# Shaping a nanobody against a PEGA domain

A tryptophan, the bulkiest of side chains, sits on a strand of the PEGA domain protein from Calidithermus, in a site that mixes greasy and charged residues. That protein is our target, and the binder is a nanobody. Every structure here, and every gain, loss or tie, is a computational estimate rather than a measurement.

Target sequence: MKRQPWFVLPVVFLLSLAGCAPTTRAPAAEPPSNPPPSFRLHVTNLCSFSVRVYLDGVARGSVTPNRSLRLEGITPGEHTLLAEGLGAGQGQRLERKWLFDQDREWTLCAR

Starting nanobody: DVQLQASGGGSVQAGGSLRLSCVASQNLGFIVFAGWYRQVPGSQRERVALIRSGRTEYAGSVEGRFTISRDNAKNSIYLQMNNLKPEDSAVYYCRANIDGNYWGQGTQVTVSS

This is the structural model for those sequences.
């Protein structure tokens, strides 16, 4: 008795149901009534050269002298920040590991 | 994160020399200034030498005897101490101001008469 057609039948049903409901979102992930906390980082560049800012290895933007960059949506916990000098600042780097349990400020070349 | 390691302390007779080294755990890019400070137990930490944009400043008691310098390739800050006196005995600390202040662990200097 190889009436393991139930294996074939459920697989066929699953494929049919999967074909009926392809979604790029995970609809089973009900949005929480309280979104998870997130934090901001305000980066101010007081250097004489432009700076590129990375969060966890991902470039988030560049900031020219005497300007600021705001990073948003930073999840709670430890993150790695990297500032990299551009142009006249080429070769200058600063890496920080910060615990985000609040909004943070980062000022480069402050006197 | 940025960590500073000071070394090169030790015991020396008056008139001798020592060279202190302060090695950073990463590139000292974005540095605003660096310096050496010293502390005798029971006293406040006092500034000994400062370097900013290639200019140097010294406490009057060490001027002409001490020289601060940087080596960017080695992520290091040095203090050359010549003609040492018993009054120079202290714990020496390096400092770097970058996106905030960073301090090294102390290194003991003891000058005997």
């Amino acid at each position: 008795m190889k009436r393991q057609p139930w294996f074939v039948l459920p697989v066929v049903f699953l494929l049919s149901l999967a074909g009926c409901a392809p979604t790029t979102r995970a609809p089973a992930a009900e949005p929480p009534s309280n979104p998870p906390p997130s934090f901001r980082l305000h980066v101010t560049n007081l250097c004489s050269f432009s700076v590129r800012v990375y969060l966890d290895g991902v470039a988030r933007g560049s900031v020219t002298p005497n300007r600021s960059l705001r990073l948003e949506g930073i999840t709670p916990g430890e993150h790695t920040l990297l500032a990299e000098g551009l142009g006249a600042g080429q070769g200058q780097r600063l890496e920080r590991k910060w615990l985000f349990d609040q909004d943070r400020e980062w000022t480069l070349c402050a006197r | 994160d940025v960590q500073l390691q000071a070394s090169g302390g030790g015991s020396v007779q008056a008139g001798g020399s020592l060279r202190l080294s302060c090695v950073a755990s990463q590139n000292l890019g974005f540095i605003v200034f660096a310096g050496w400070y010293r502390q005798v137990p029971g006293s406040q930490r006092e500034r000994v030498a400062l370097i900013r944009s290639g200019r140097t400043e010294y406490a009057g008691s060490v001027e002409g005897r001490f020289t601060i310098s940087r080596d960017n390739a080695k992520n290091s800050i040095y203090l050359q101490m010549n003609n040492l006196k018993p009054e120079d005995s202290a714990v020496y600390y390096c400092r770097a101001n970058i996106d905030g202040n960073y301090w090294g662990q102390g290194t003991q200097v003891t000058v005997s008469s």

Numbering runs sequentially along each chain, not by an antibody scheme. At the start, binder F30 in the CDR1 loop nestles among target residues including C47, F49, V51 and L94, while binder D99 in CDR3 meets target R96 and that tryptophan, W106. Every replacement is made in the binder, on the current lead: the best design so far.

1. Would Q26Y make the binder better? Result: probably not; it looks far worse. In CDR1, binder Q26 rests against target E95 and hydrogen bonds to its backbone. Tyrosine leans on target L94 instead, and binder D1 loses its hold on target R96 and K97, salt bridge included. The ring seems a poor trade for those polar links.

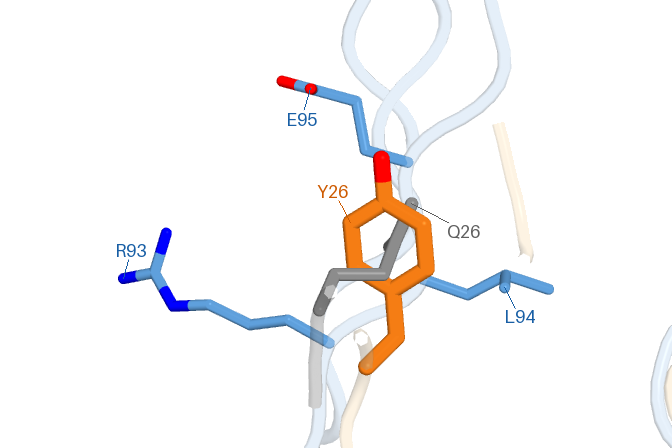
Q26Y beside target R93, L94 and E95, with the old side chain gray, the new one orange and the target's residues blue. These views use one predicted model apiece and draw its polar contacts as dashes; some don't hold up in repeat predictions, and the text doesn't count them.

2. How should R52Q with D99G affect complex formation? Result: it is predicted to be strongly disfavoured. Replacing CDR2's R52 removes a like charge near target R111. Glycine, however, cannot reproduce the aspartate's salt bridge to target R96 or its hydrogen bond to W106, and the nanobody docks differently. Those losses plausibly outweigh any relief from repulsion.

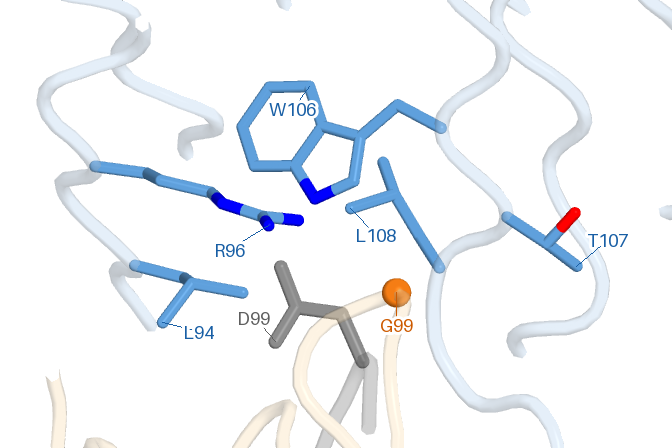
D99G with target L94, R96, W106, T107 and L108.

3. Should the G100Q variant bind worse than the current lead? Result: no, it is predicted to bind about the same. This CDR3 glycine has no lasting contact, and glutamine only grazes target R96. Meanwhile binder V32 slips off target R111, and binder Y102 loses its hydrogen bond to target R96. The starting design stays.

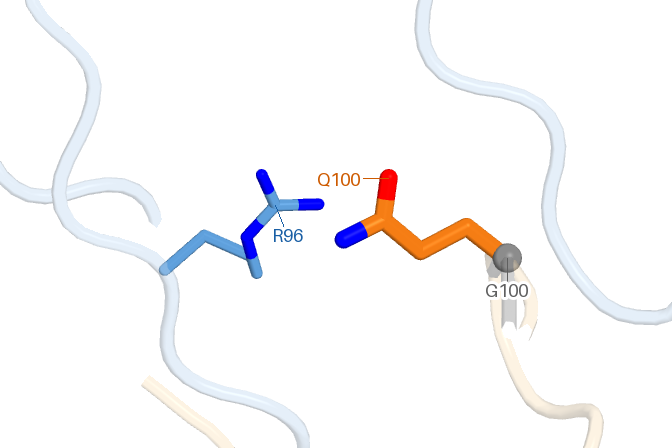
G100Q near target R96.

4. Is V32T with N97L likely to strengthen binding? Result: yes, stronger binding is predicted, and this becomes the current lead. Threonine is about valine's size and still lies against target C109 and A110, but it brings a hydroxyl and hydrogen bonds to the A110 backbone. In CDR3, leucine settles against target A110 and R111, where asparagine hardly reached A110. Binder I98 also gains a backbone hydrogen bond with target A110. Either replacement, or both, could be responsible.

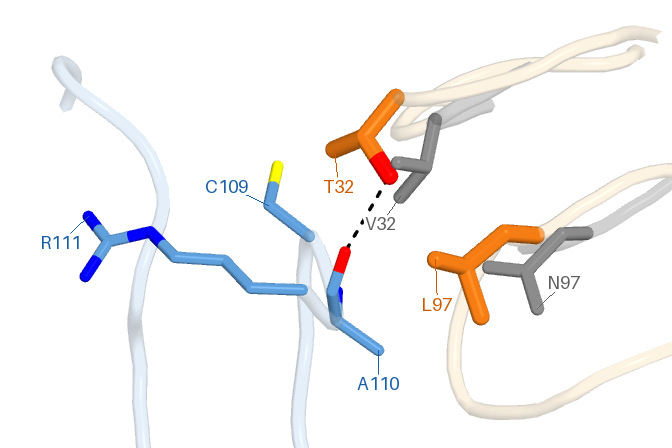
V32T and N97L beside target C109, A110 and R111.

5. Would the variant with F30L and Y102L bind better or worse than the current lead? Result: far worse, by prediction. Binder F30 fills a largely hydrophobic pocket lined by target C47, F49, V51, A83 and L94, while binder Y102 hydrogen bonds to target R96. Leucine offers neither a broad ring nor a hydroxyl. No reliable pose emerges, so its own contacts are unknown.

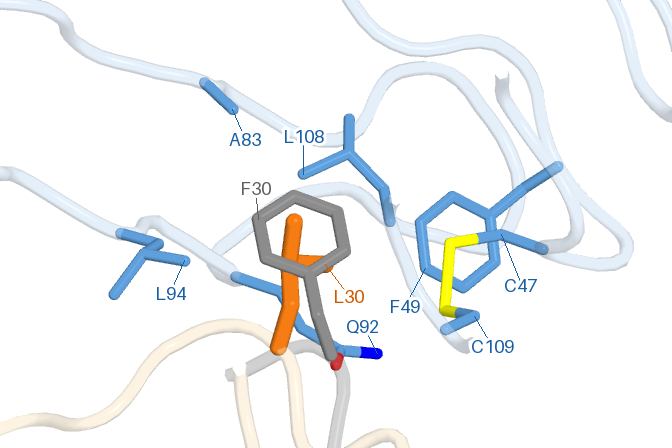
F30L among target residues including C47, F49, A83 and L94.

6. Is binding lost with N27T and F30Y? Result: yes, predicted binding falls sharply, and the nanobody cannot be placed with confidence. Binder N27 only skims target G91, Q92 and R93, so suspicion falls on position 30. The pocket may have no room or partner for tyrosine's hydroxyl, though the paired change leaves that unproven.

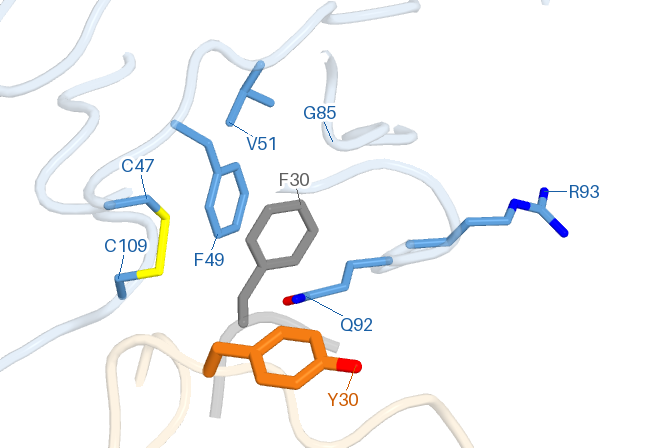
F30Y laid onto the earlier design's pose, near target C47, F49, V51 and G85.

7. Would G100Q make the binder better now that T32 and L97 are in place? Result: probably, yes, and it joins the current lead. Glycine brushes target A110, whereas glutamine brushes target R96, and binder N27 gains a hydrogen bond to the backbone of target G91. Such light contact hardly explains the gain, but the earlier tie suggests that a replacement's value depends on its background.

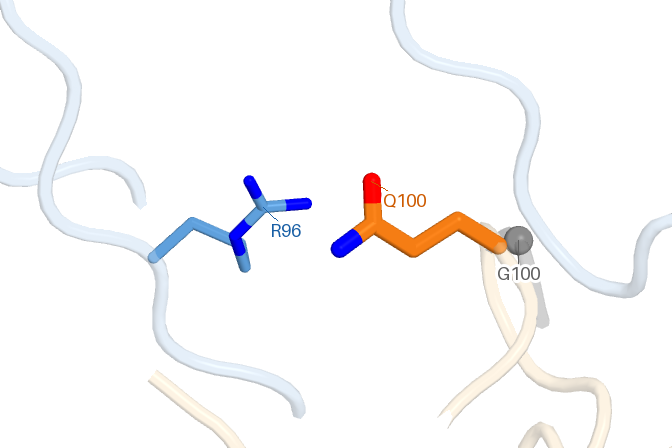
G100Q alongside target R96.

8. What should T32K with D99S do to complex formation? Result: it is predicted to be heavily disfavoured, with no dependable pose. Lysine puts a long, positive side chain where threonine fits against target A110, next to the positive R111. Serine lacks the charge that pairs binder D99 with target R96. Either could be costly.

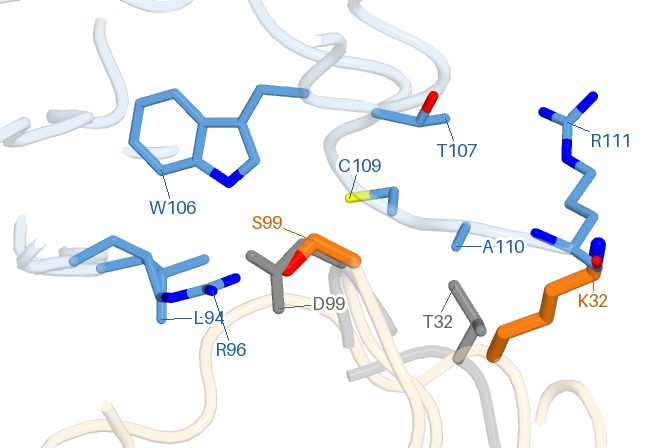
T32K and D99S laid onto the earlier design's pose, with target R96, W106, A110 and R111.

9. Should the variant with I98T and Y102R bind worse than the current lead? Result: yes, it is expected to bind far worse. Binder I98 presses on target L94 and pairs its backbone with target A110; threonine keeps only a faint touch on each. Arginine at 102 loses the tyrosine's hydrogen bond to target R96. Both a less greasy side chain and an added positive charge may suit this patch poorly.

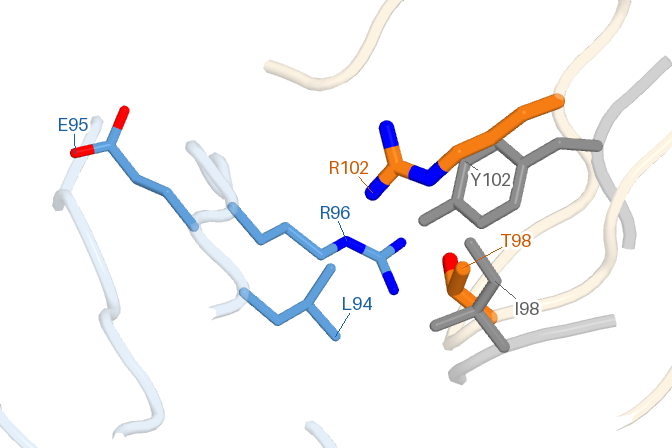
I98T and Y102R near target L94, E95 and R96.

10. Is L28H with G29P likely to strengthen binding? Result: no, the predicted effect is neutral. Histidine lies against target Q92, which leucine only grazes, and forms a backbone hydrogen bond with target R93. Proline gives up the glycine's bond to target Q92, and binder N27 loses its bond to target G91. Gains and losses appear to cancel, and the current lead stays.

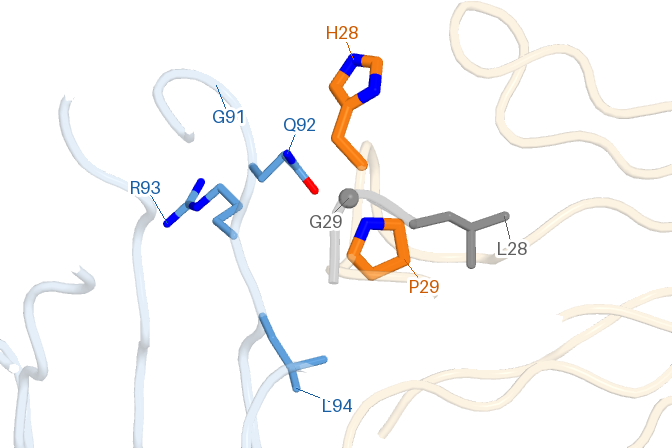
L28H and G29P beside target G91, Q92, R93 and L94.

11. Would the variant with R52K and S53G bind better or worse? Result: neither; modelled binding is about the same. These CDR2 positions make no lasting contact with the target before or after, which probably explains the indifference. Neither replacement is kept.

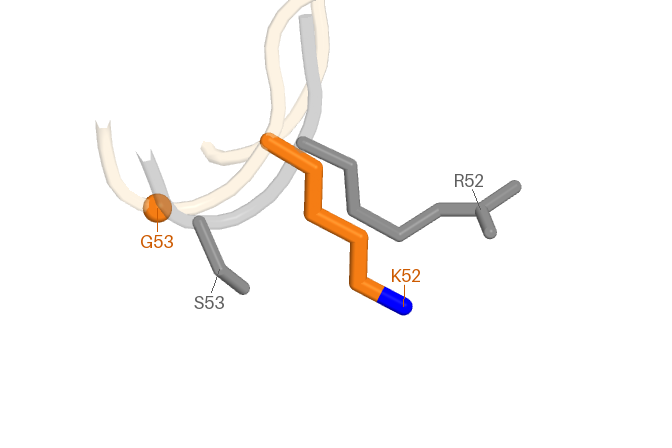
R52K and S53G, with no target residue close enough to draw.

12. Is binding lost with A34V and I98V? Result: no, predicted binding improves, and both enter the current lead. Binder position 34 has no steady target contact either way, and V98 keeps isoleucine's contacts with target L94 and A110. The differences lie elsewhere: the backbones of binder G29 and F30 gain hydrogen bonds to target R93 and Q92, respectively. Binder Q26 and T32 shed some packing, and binder N27 loses its bond to target G91. A subtle reseating of CDR1 may be the benefit, but neither replacement can claim it alone.

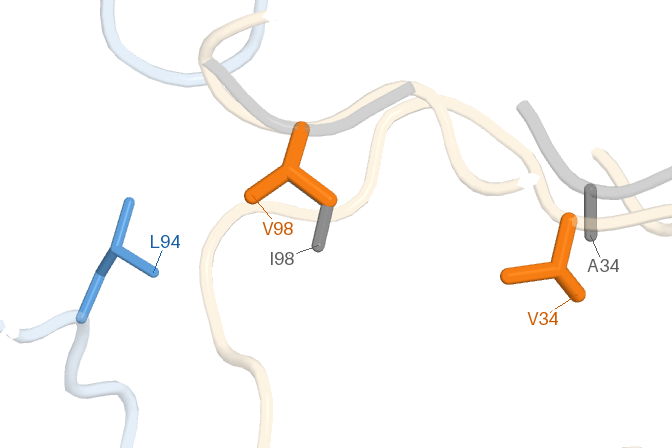
I98V and A34V, shown with target L94.

13. Would L28I with T32V make the binder better? Result: probably not; it looks worse. Binder position 28 skims target R93 and L94 either way. Valine at 32 regains contact with target C109 but cannot make threonine's hydrogen bond to A110, and binder L97 comes away from target A110 and R111. That fits a useful role for the hydroxyl without isolating it.

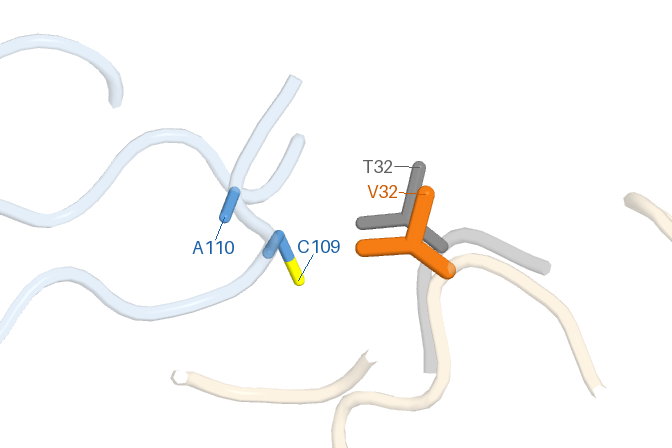
T32V beside target C109 and A110.

14. How should G29S with D99E affect complex formation? Result: it is predicted to be strongly disfavoured, and no trustworthy pose appears. Glutamate keeps the negative charge, but its extra length may spoil the fit between target R96 and W106. Serine could equally disturb the backbone pairing of binder G29 with target R93.

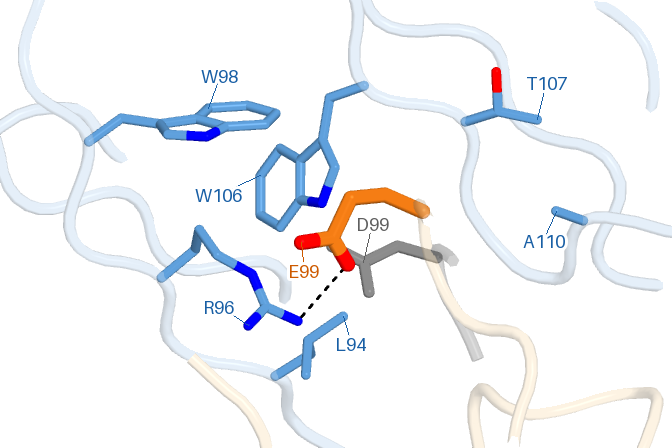
D99E with target residues including L94, R96 and W106.

15. Should the variant with L28T and F30R bind worse than the current lead? Result: yes, computed binding is far worse. Binder L28 has little hold on the target, whereas F30 is surrounded by it. Burying arginine's charge in that greasy pocket is the likelier problem, although the variant's placement is too uncertain to show it.

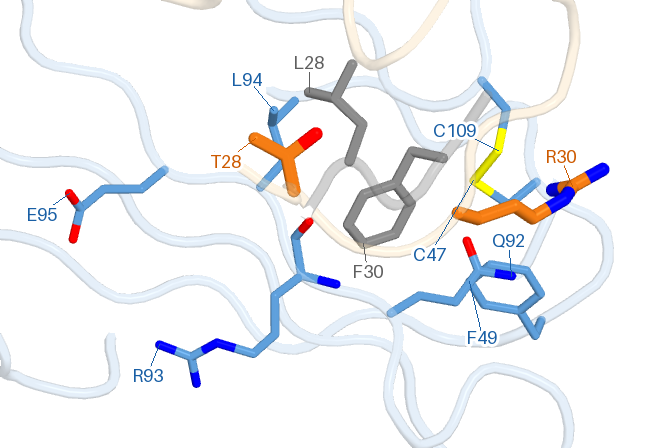
F30R and L28T laid onto the earlier design's pose, near target C47, F49, Q92 and L94.

16. Is F30K with D99N likely to strengthen binding? Result: no, it is predicted to weaken it greatly, leaving no credible pose. Lysine swaps the ring beside target F49 for a flexible, charged chain. Asparagine keeps aspartate's shape but cannot form its salt bridge with target R96. Their separate costs cannot be told apart.

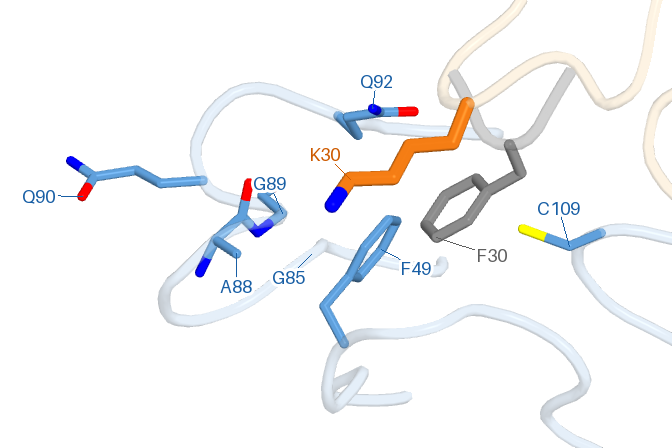
F30K laid onto the earlier design's pose, near target F49, G85, Q92 and C109.

17. Would the variant with L28I and V98Y bind better or worse? Result: much worse, according to the prediction. Binder position 28 stays at the fringe. Tyrosine still meets target L94 but loses valine's backbone bond with target A110. CDR1 contacts shift too, with binder G29 bonding to target Q92 instead of R93, and binder F30 losing its own bond to Q92. The large ring may be too bulky to let both loops sit as before.

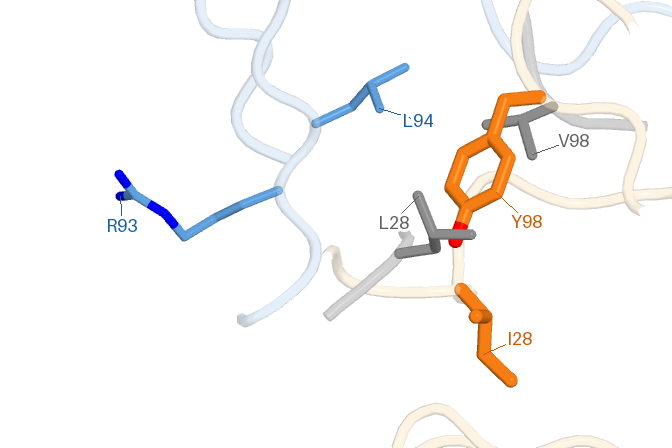
V98Y and L28I beside target R93 and L94.

18. Is binding lost with T32S and D99P? Result: yes, predicted binding drops steeply, and the pose is unresolved. Serine retains a hydroxyl for target A110 but lacks threonine's methyl group. Proline removes the carboxylate that engages target R96 and W106 and also constrains the backbone, making it the stronger suspect.

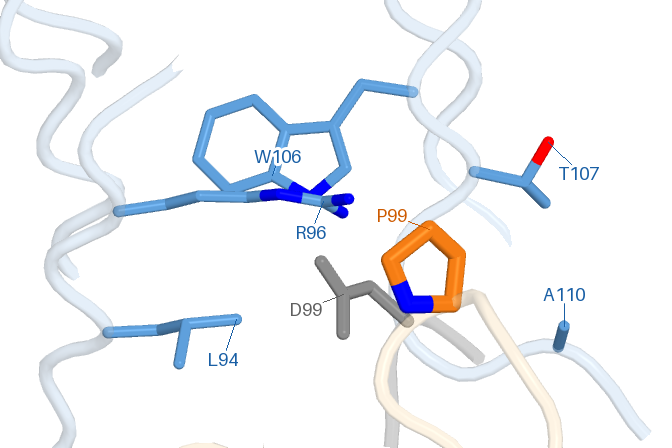
D99P with target L94, R96, W106, T107 and A110.

19. Would G29L make the binder better? Result: probably not; it looks far worse. Leucine gains contact with target Q92, but the glycine's backbone pairing with target R93 disappears. Neighbouring binder F30 also loses its hydrogen bond to target Q92 and its contact with E84. This replacement comes alone, so the cost is its own, perhaps because a bulky side chain keeps the loop from lying close.

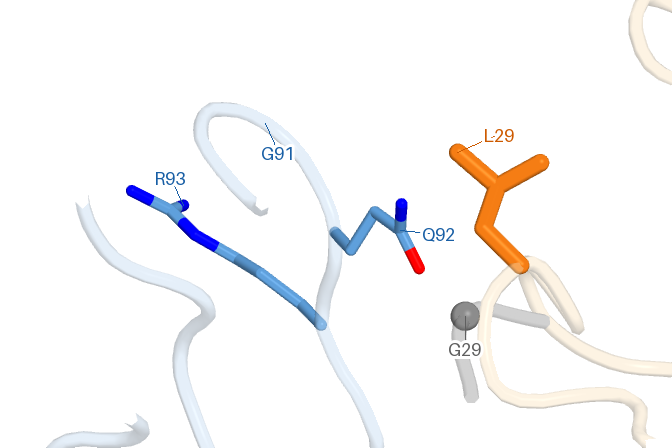
G29L beside target G91, Q92 and R93.

The best design overall is variant 12, which carries V32T, A34V, N97L, I98V and G100Q. It is predicted to bind far better than the starting nanobody, and its interface is modelled with confidence.

Final sequence: DVQLQASGGGSVQAGGSLRLSCVASQNLGFITFVGWYRQVPGSQRERVALIRSGRTEYAGSVEGRFTISRDNAKNSIYLQMNNLKPEDSAVYYCRALVDQNYWGQGTQVTVSS

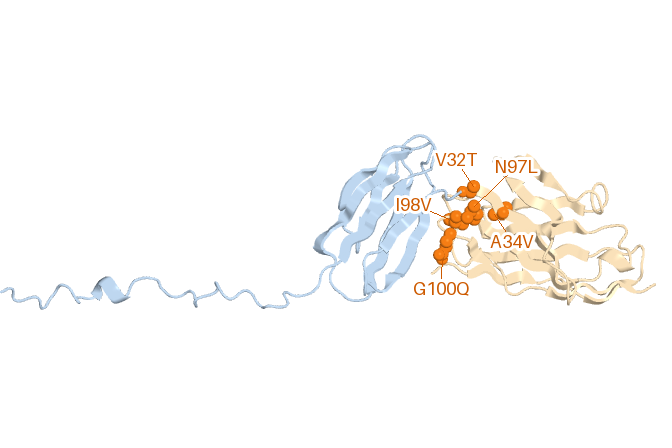
The whole final complex, with the target pale blue, the binder pale orange and side chains that differ from the start as orange spheres.

So what does this target want? The predictions favour phenylalanine at binder position 30, in the pocket around target C47, F49 and V51, and aspartate at 99, against target R96 and W106. Every variant that changes either fares far worse, even with similar chemistry, although each also carries a second replacement.

Around those anchors, they favour hydrogen bonds to the target's backbone: binder Q26 to target E95, binder G29 to target R93, and binder T32 and V98 to target A110. Leucine at binder 97 and a compact hydrophobic residue at 98 supply packing, while binder D1 and Y102 add polar links to target R96. Binder V34 and Q100 belong to the favoured combination without a clear direct role, and CDR2 appears to contribute little. The predictions argue against bulky replacements at binder 26, 29 and 98, a charge or hydroxyl at 30, and any change to the charge or reach of D99.